# Fitting a minibinder to a helical surface of RecX

How do you cover a surface where methionine and phenylalanine lie among serines and charged side chains? A binder has to bury the greasy groups while finding partners for any polar groups it takes out of water. That is the problem this site on the regulatory protein RecX, from Bacteroidota, poses for a 75-residue minibinder. Every structure and effect here comes from a computed model of the interface, not from measurement.

Target sequence: MEYKKKKKEISVASALSKAMFICSRQEKCSYDIRKKLNDWEISSDDQDQIIQTLVEEKFLNEERYTNFYARDKFRFNRWGRIKIAHHLKQKQISEHLILDAIDQFDENEYNQNLHDILFSKIKTTKEKDPYQLRAKLFRFAQGRGFESQLSLKIINELISDTN

Starting binder: MREQVEEYRRTYVAFRDGRIDVTRAEFRRMANALPDLLEDYYGAMLPGELSDEAQEFLTSFAYIIRGFLDLFAAQ

A model of the two together, with the target as the first chain:
């Protein structure tokens, strides 16, 4: 029986050094780093040790990551709270960190973001039927993760003002 | 490559100790230069194991970058 040639695998020390460097260049959460460690075929026990070291040395911080992620998506992608929370839940971030982060948004700025993206959408939409326009705008706001009640309120304001 | 790490370490220590000022813009230029220097090296080593030298190099830069980020956050 022929001996199978071992693939050269990344060591724990190399994986830790790469992970430290990755974290220093961009905020990461534990979920993101575990995905990379899985890709590098690092054992579960070694992953736990690596993650523990990254946290102790402050390369990983779930609260820091969550606040950065939420603010980035709110400010630059103009996402609503529902979409931001959904994506953070997929990264297995605890609910209390998520709620703390998305509750910090300035409500006037949050509402203005929704107003602005809907206003832009109206200007590029060729729909003339008011019922179909409202439906299109509502689906658009939902796709950005904004609350249904707020979305309907702002859509009504925008359509009334443009009449 | 080691000389560049030691230069940045000295800059970090001087900033931490209040002997010089480092603006956020100067830090960003320095941090971006680090990846550019390391991108050629890191790209050559990206698939698989790091040499001991590369390990020490990446670890040292990661700590220097983290140290600057922590100092700026304290402002």
């Amino acid at each position: 029986m022929e001996y199978k040639k071992k693939k050269k695998e990344i060591s724990v020390a190399s994986a830790l050094s790469k992970a430290m460097f990755i974290c220093s260049r961009q905020e990461k959460c534990s979920y993101d780093i575990r995905k990379k460690l899985n890709d590098w075929e690092i054992s579960s026990d070694d992953q736990d040790q690596i993650i523990q070291t990254l946290v102790e040395e402050k390369f990983l911080n779930e609260e820091r990551y969550t606040n950065f992620y939420a603010r980035d998506k709110f400010r630059f992608n103009r996402w609503g709270r529902i979409k931001i929370a959904h994506h953070l839940k997929q990264k297995q971030i605890s609910e209390h960190l998520i709620l703390d982060a998305i509750d910090q948004f300035d409500e006037n700025e949050y509402n203005q973001n929704l107003h602005d993206i809907l206003f832009s959408k109206i200007k590029t939409t060729k729909e003339k039927d008011p019922y179909q326009l409202r439906a299109k705008l509502f689906r658009f706001a939902q796709g950005r993760g904004f609350e249904s009640q707020l979305s309907l309120k702002i859509i009504n304001e925008l359509i009334s003002d443009t009449n | 490559m080691r000389e560049q790490v030691e230069e940045y370490r000295r800059t970090y220590v001087a900033f931490r100790d209040g002997r010089i000022d480092v603006t956020r813009a100067e830090f960003r230029r320095m941090a971006n230069a680090l990846p550019d220097l390391l991108e050629d090296y890191y790209g050559a080593m990206l698939p698989g194991e790091l040499s001991d030298e590369a390990q020490e190099f990446l670890t040292s830069f990661a700590y220097i970058i983290r140290g600057f980020l922590d100092l700026f956050a304290a402002q």

Each mutant carries one swap and is compared with the parent sequence, meaning the best design up to that point.

## Helix 2 and the loop that follows it

E49L replaces a binder loop glutamate that hydrogen bonds to both the side chain and the backbone of target S11. The predicted verdict on binding: far worse. The mutant cannot be placed reliably on RecX, probably because a leucine side chain has no way to accept those hydrogen bonds.

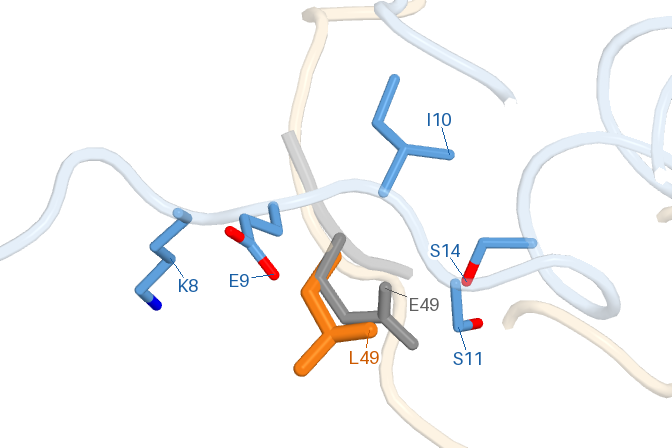
E49L beside target K8, E9, I10, S11 and S14, with the old side chain gray, the new one orange and target residues blue. Throughout, dashed lines are the polar contacts of just the one model drawn; the discussion ignores those that don't recur across predictions.

Y41R changes a helix 2 tyrosine that has no lasting contact with RecX. Modeling suggests that the binder gains affinity, and this becomes the parent sequence. The arginine makes no steady contact either, so the effect looks indirect. Backbone hydrogen bonds to target K18 shift from binder L46 and G48 to Y42 and G43, the backbone of binder P35 gains one to target R25, and E49 loses its bond to the target S11 backbone.

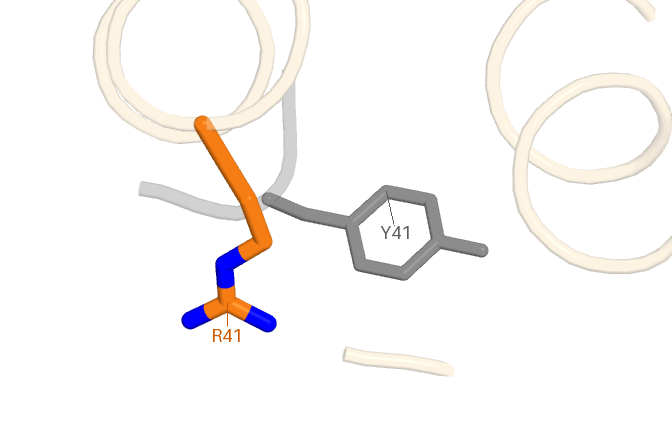
Y41R, with no target residue near enough to draw.

L50E puts an acid in place of a loop leucine that rests against target K18. Set against the parent sequence, its predicted binding is worse. That is despite a new salt bridge to K18 and a backbone hydrogen bond to target S14, while nearby backbone bonds rearrange. The ion pair may not repay the cost of taking a carboxylate out of water.

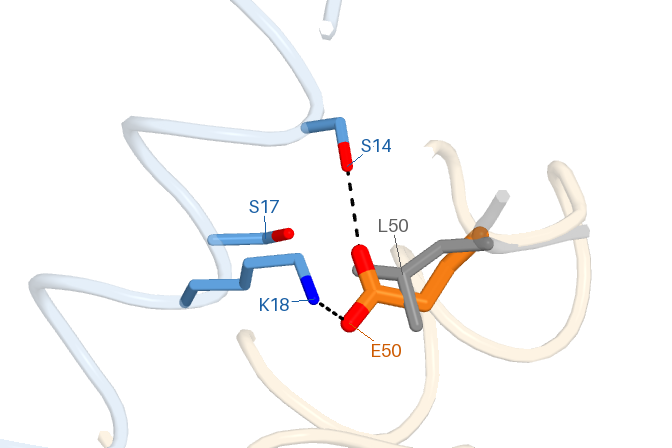
L50E with target S14, S17 and K18.

## Both helices and the turn between them

A62M lengthens a helix 3 alanine that sits against target M20 and F59. The computed verdict is a large loss of binding, with no dependable bound arrangement. Methionine matches the greasy surroundings, so the likely trouble is lack of room.

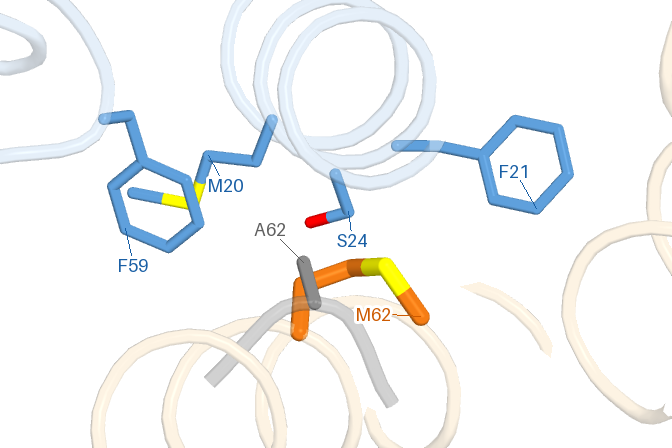
A62M among target M20, F21, S24 and F59.

A44L enlarges a helix 2 alanine that only grazes target K18. In the model, the binder loses affinity. The leucine finds no stable partner, binder E39 leaves target F21, and the backbone bonds of binder P35 and Y42 give way to bonds around the loop. The extra bulk may reseat the helix, though no direct contact explains the loss.

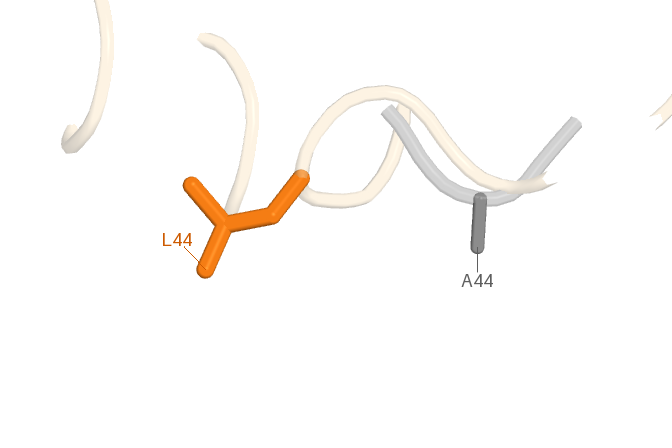
A44L, with the old binder laid onto the new pose and no target residue close enough to show.

P47W replaces a loop proline that touches target S14, A15, K18 and W40 and makes a backbone hydrogen bond to S14. Compared with the parent sequence, this mutant is predicted to bind far worse. No convincing complex emerges, plausibly because an indole cannot fit where the compact proline ring sits.

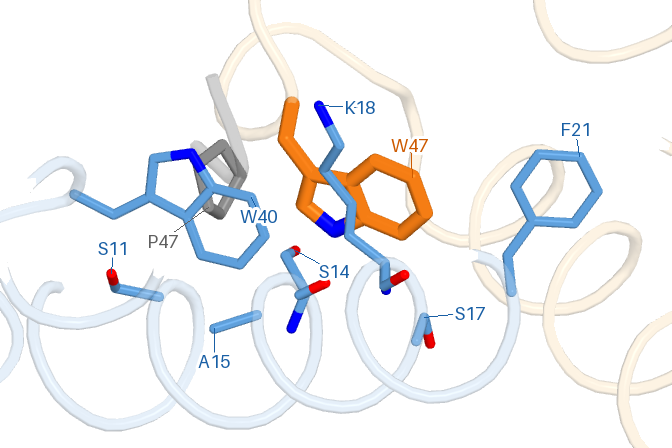
P47W laid onto the earlier pose, near target residues including S14, A15, K18 and W40.

P35V removes a helix 2 proline that leans on target R25 and hydrogen bonds to it through the backbone. The modeled verdict is improved binding, so the swap joins Y41R in the parent sequence. Valine still lies against R25, although the backbone bond goes, as do binder D36's salt bridge to R25 and E39's packing against target F21. With contacts lost, the gain may come from relieving the helix of a proline.

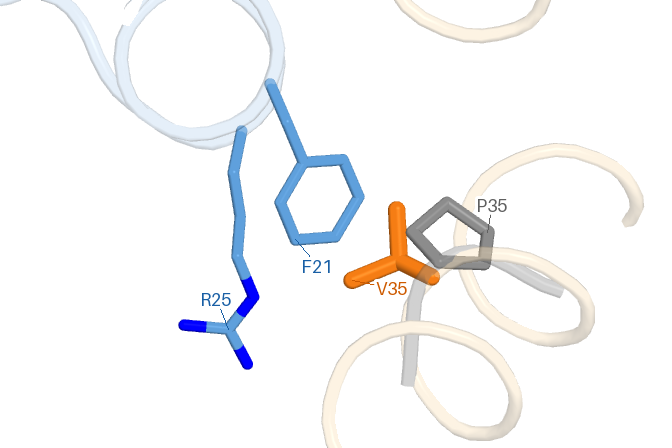
P35V next to target F21 and R25.

## Across the target's central helix

T59L changes a helix 3 threonine that hydrogen bonds to target S17. Modeling points to a loss of affinity. Leucine touches S17 without bonding to it, and binder Y63 stops packing against target E57. Covering a serine hydroxyl while removing its partner is the likely cost.

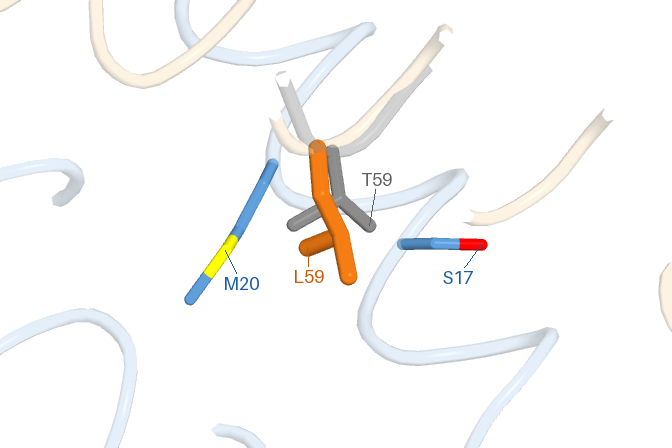
T59L facing target S17 and M20.

A62Y puts an aromatic ring on the binder alanine that meets target M20 and F59. Its computed binding falls far below that of the parent sequence. As with methionine, there is no trustworthy docked structure, which supports the idea that the two proteins approach too closely here for a large side chain.

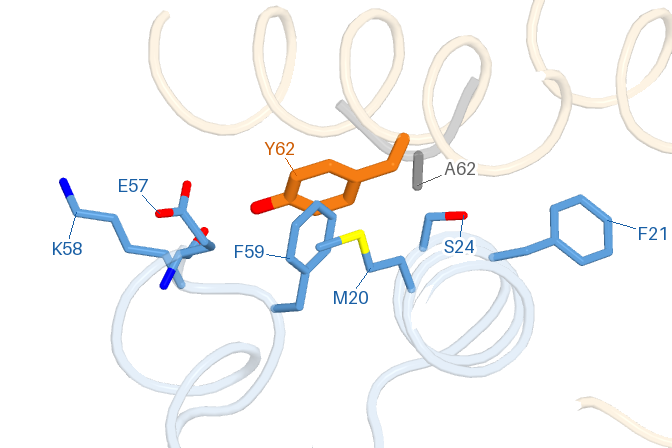
A62Y laid onto the earlier pose, with target M20, F21, S24, E57, K58 and F59.

V35R brings a positive charge to the binder valine lying against target R25. The predicted verdict: binding holds steady, and valine stays. Arginine also packs against R25, while binder F61 reaches target S24 and T59 loses its bond to target S17. That such different residues perform alike suggests the earlier gain comes mainly from removing proline.

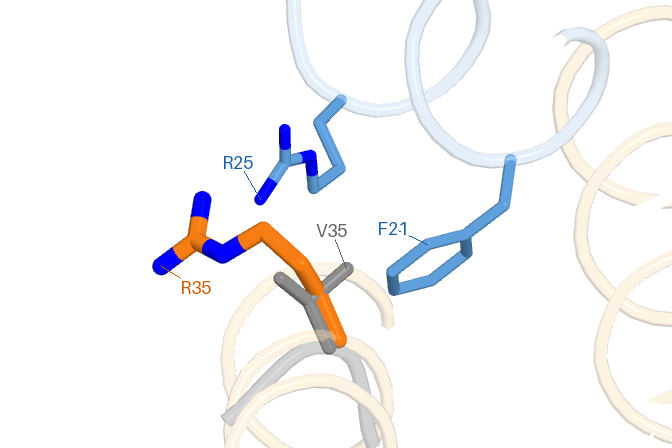
V35R alongside target F21 and R25.

L69K replaces a helix 3 leucine with no persistent target contact. The model has the binder keeping about the same affinity, and the swap is not carried forward. Lysine adds a hydrogen bond to the backbone of target S24, but a bond from a flexible side chain at the rim may be worth little in competition with water.

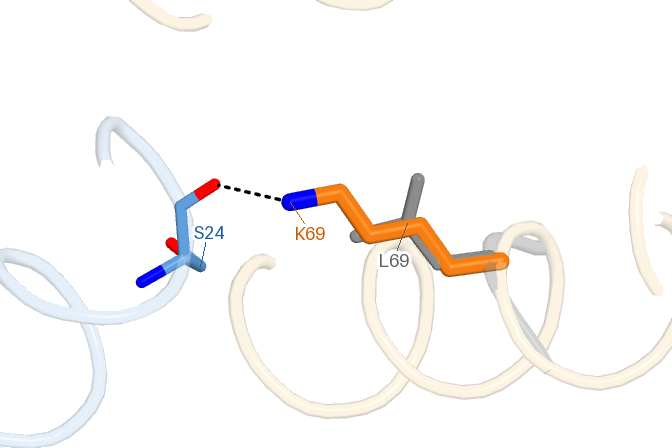
L69K near target S24.

T59N offers an amide in place of the binder threonine bonded to target S17. Against the parent sequence, predicted binding is far worse, and the mutant has no well-defined position on RecX. Polarity alone seems insufficient. Taken with the leucine result, this suggests that the site depends on both threonine's compact shape and its hydroxyl.

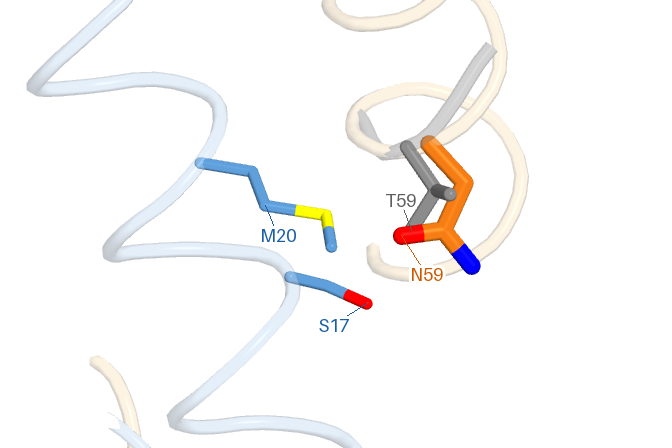
T59N laid onto the earlier pose, beside target S17 and M20.

## From helix 2 into the loop

E39V changes a binder glutamate that only skims target F21 and R25. The computed verdict on binding is much worse. Valine does pack against F21, so the contacts do not explain the result. Losing a negative charge near R25 could matter, as could valine's weaker preference for helices.

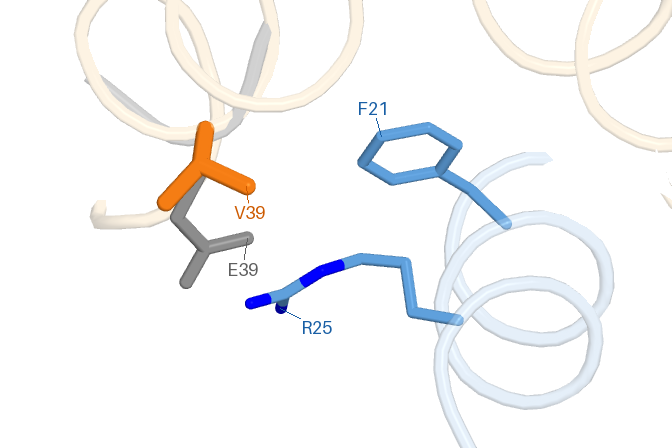
E39V with target F21 and R25.

L46T shortens a leucine at the end of helix 2 that lightly brushes target K18 and W40. Modeling suggests that affinity is retained, and the parent sequence is unchanged. Threonine keeps only a faint contact with K18, so this side chain probably contributes little.

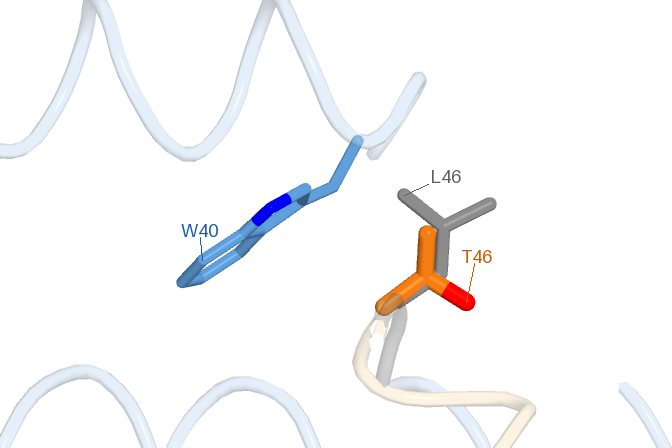
L46T near target W40.

P47L returns to the binder proline nestled among target S14, A15, K18 and W40. Its predicted binding is on a par with the parent sequence, which keeps proline. Leucine gives up that packing and the bond to S14, but its backbone bonds to K18. Among other shifts, binder N32 gains a hydrogen bond to target R25. The loop can apparently adjust around leucine in a way it cannot around tryptophan.

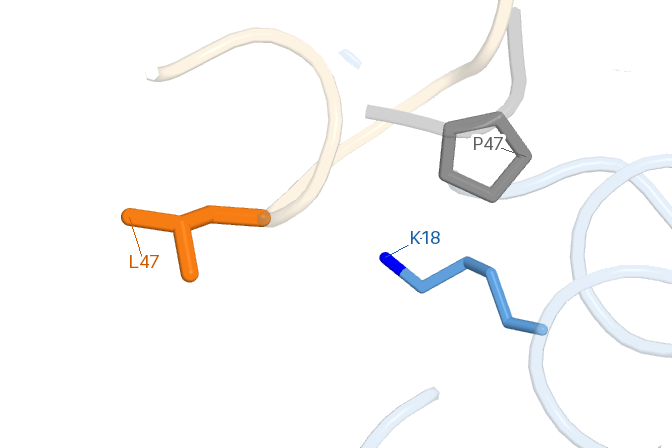
P47L and target K18, with the old binder laid onto the new pose.

## The polar edges of the site

I65T makes a helix 3 isoleucine that contacts target S24 smaller and more polar. The predicted verdict: binding improves, and the swap enters the parent sequence. Threonine still meets S24, and binder V35 now reaches target F21, while P47's packing against target K18 and Q55's hydrogen bond to target S14 disappear. A smaller, polar neighbor may suit the serine and let the helices settle differently.

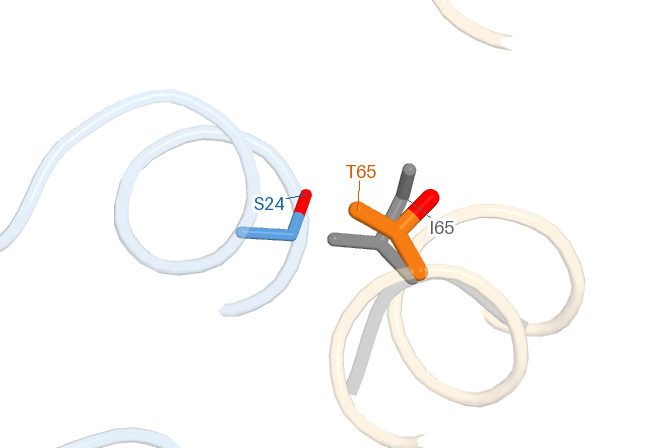
I65T against target S24.

R66Q neutralizes a binder arginine that forms a salt bridge with target E27 and lies against F59, close to the target's own positive R64. Modeling indicates a large loss of affinity, with no reliable complex. The salt bridge and packing probably outweigh any repulsion from R64.

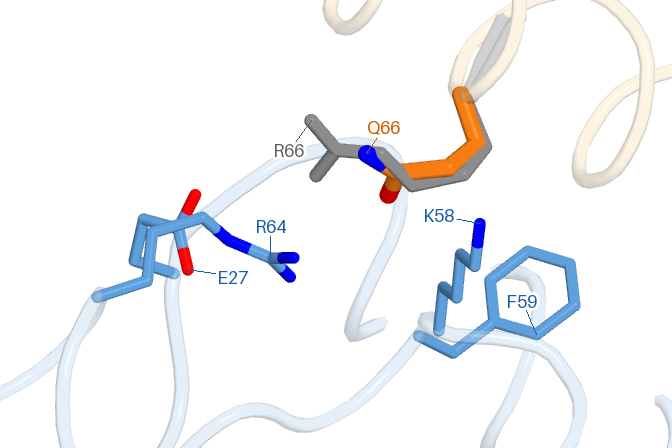
R66Q among target E27, K58, F59 and R64.

E49D shortens the binder loop acid that hydrogen bonds to target S11. Its computed binding is about equal to that of the parent sequence, so glutamate stays. Aspartate preserves the S11 bonds, adds one to target S14 and touches I10, while binder Q55 loses its packing against target S14 and S17. Read alongside E49L, this suggests that the carboxylate matters more than its reach.

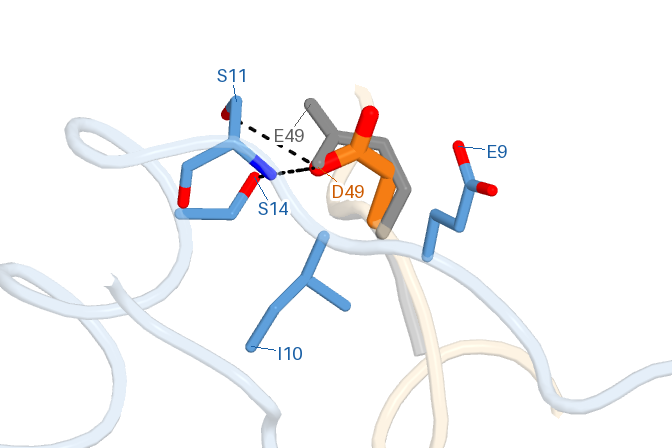
E49D with target E9, I10, S11 and S14.

## The interface as a whole

The best design is P35V/Y41R/I65T, which is predicted to bind far better than the starting sequence.

Final binder: MREQVEEYRRTYVAFRDGRIDVTRAEFRRMANALVDLLEDRYGAMLPGELSDEAQEFLTSFAYITRGFLDLFAAQ

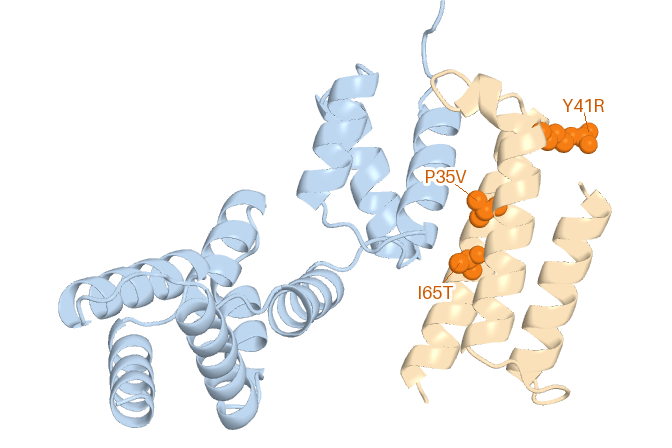
The whole final complex, with the target pale blue, the binder pale orange and the side chains that differ from the start as orange spheres.

On binder helix 3, the predictions favor a tiny alanine at 62 against target M20 and F59, threonine at 59 to bond with target S17, and arginine at 66 to pair with target E27. At 65, facing target S24, they prefer threonine to isoleucine. Binder L58 and F61 cover target F21, Y63 meets target M20, E57 and F59, and Q55 lies along target A13, S14 and S17, although no swap tests those positions.

In the binder loop, the models favor an acid of either length at 49 for target S11, and leucine over glutamate at 50, with nearby backbone groups holding target K18. On helix 2 they prefer valine or arginine to proline at 35, along with glutamate at 39, arginine at 41 and alanine at 44, even though those last three make little or no direct contact.

The swaps expected to cost most are added bulk at binder position 62, tryptophan at 47, asparagine at 59, and the uncharged replacements tried at 39, 49 and 66. Avoid judging a swap by a new contact alone, since both L50E and E39V add one and still lose predicted affinity.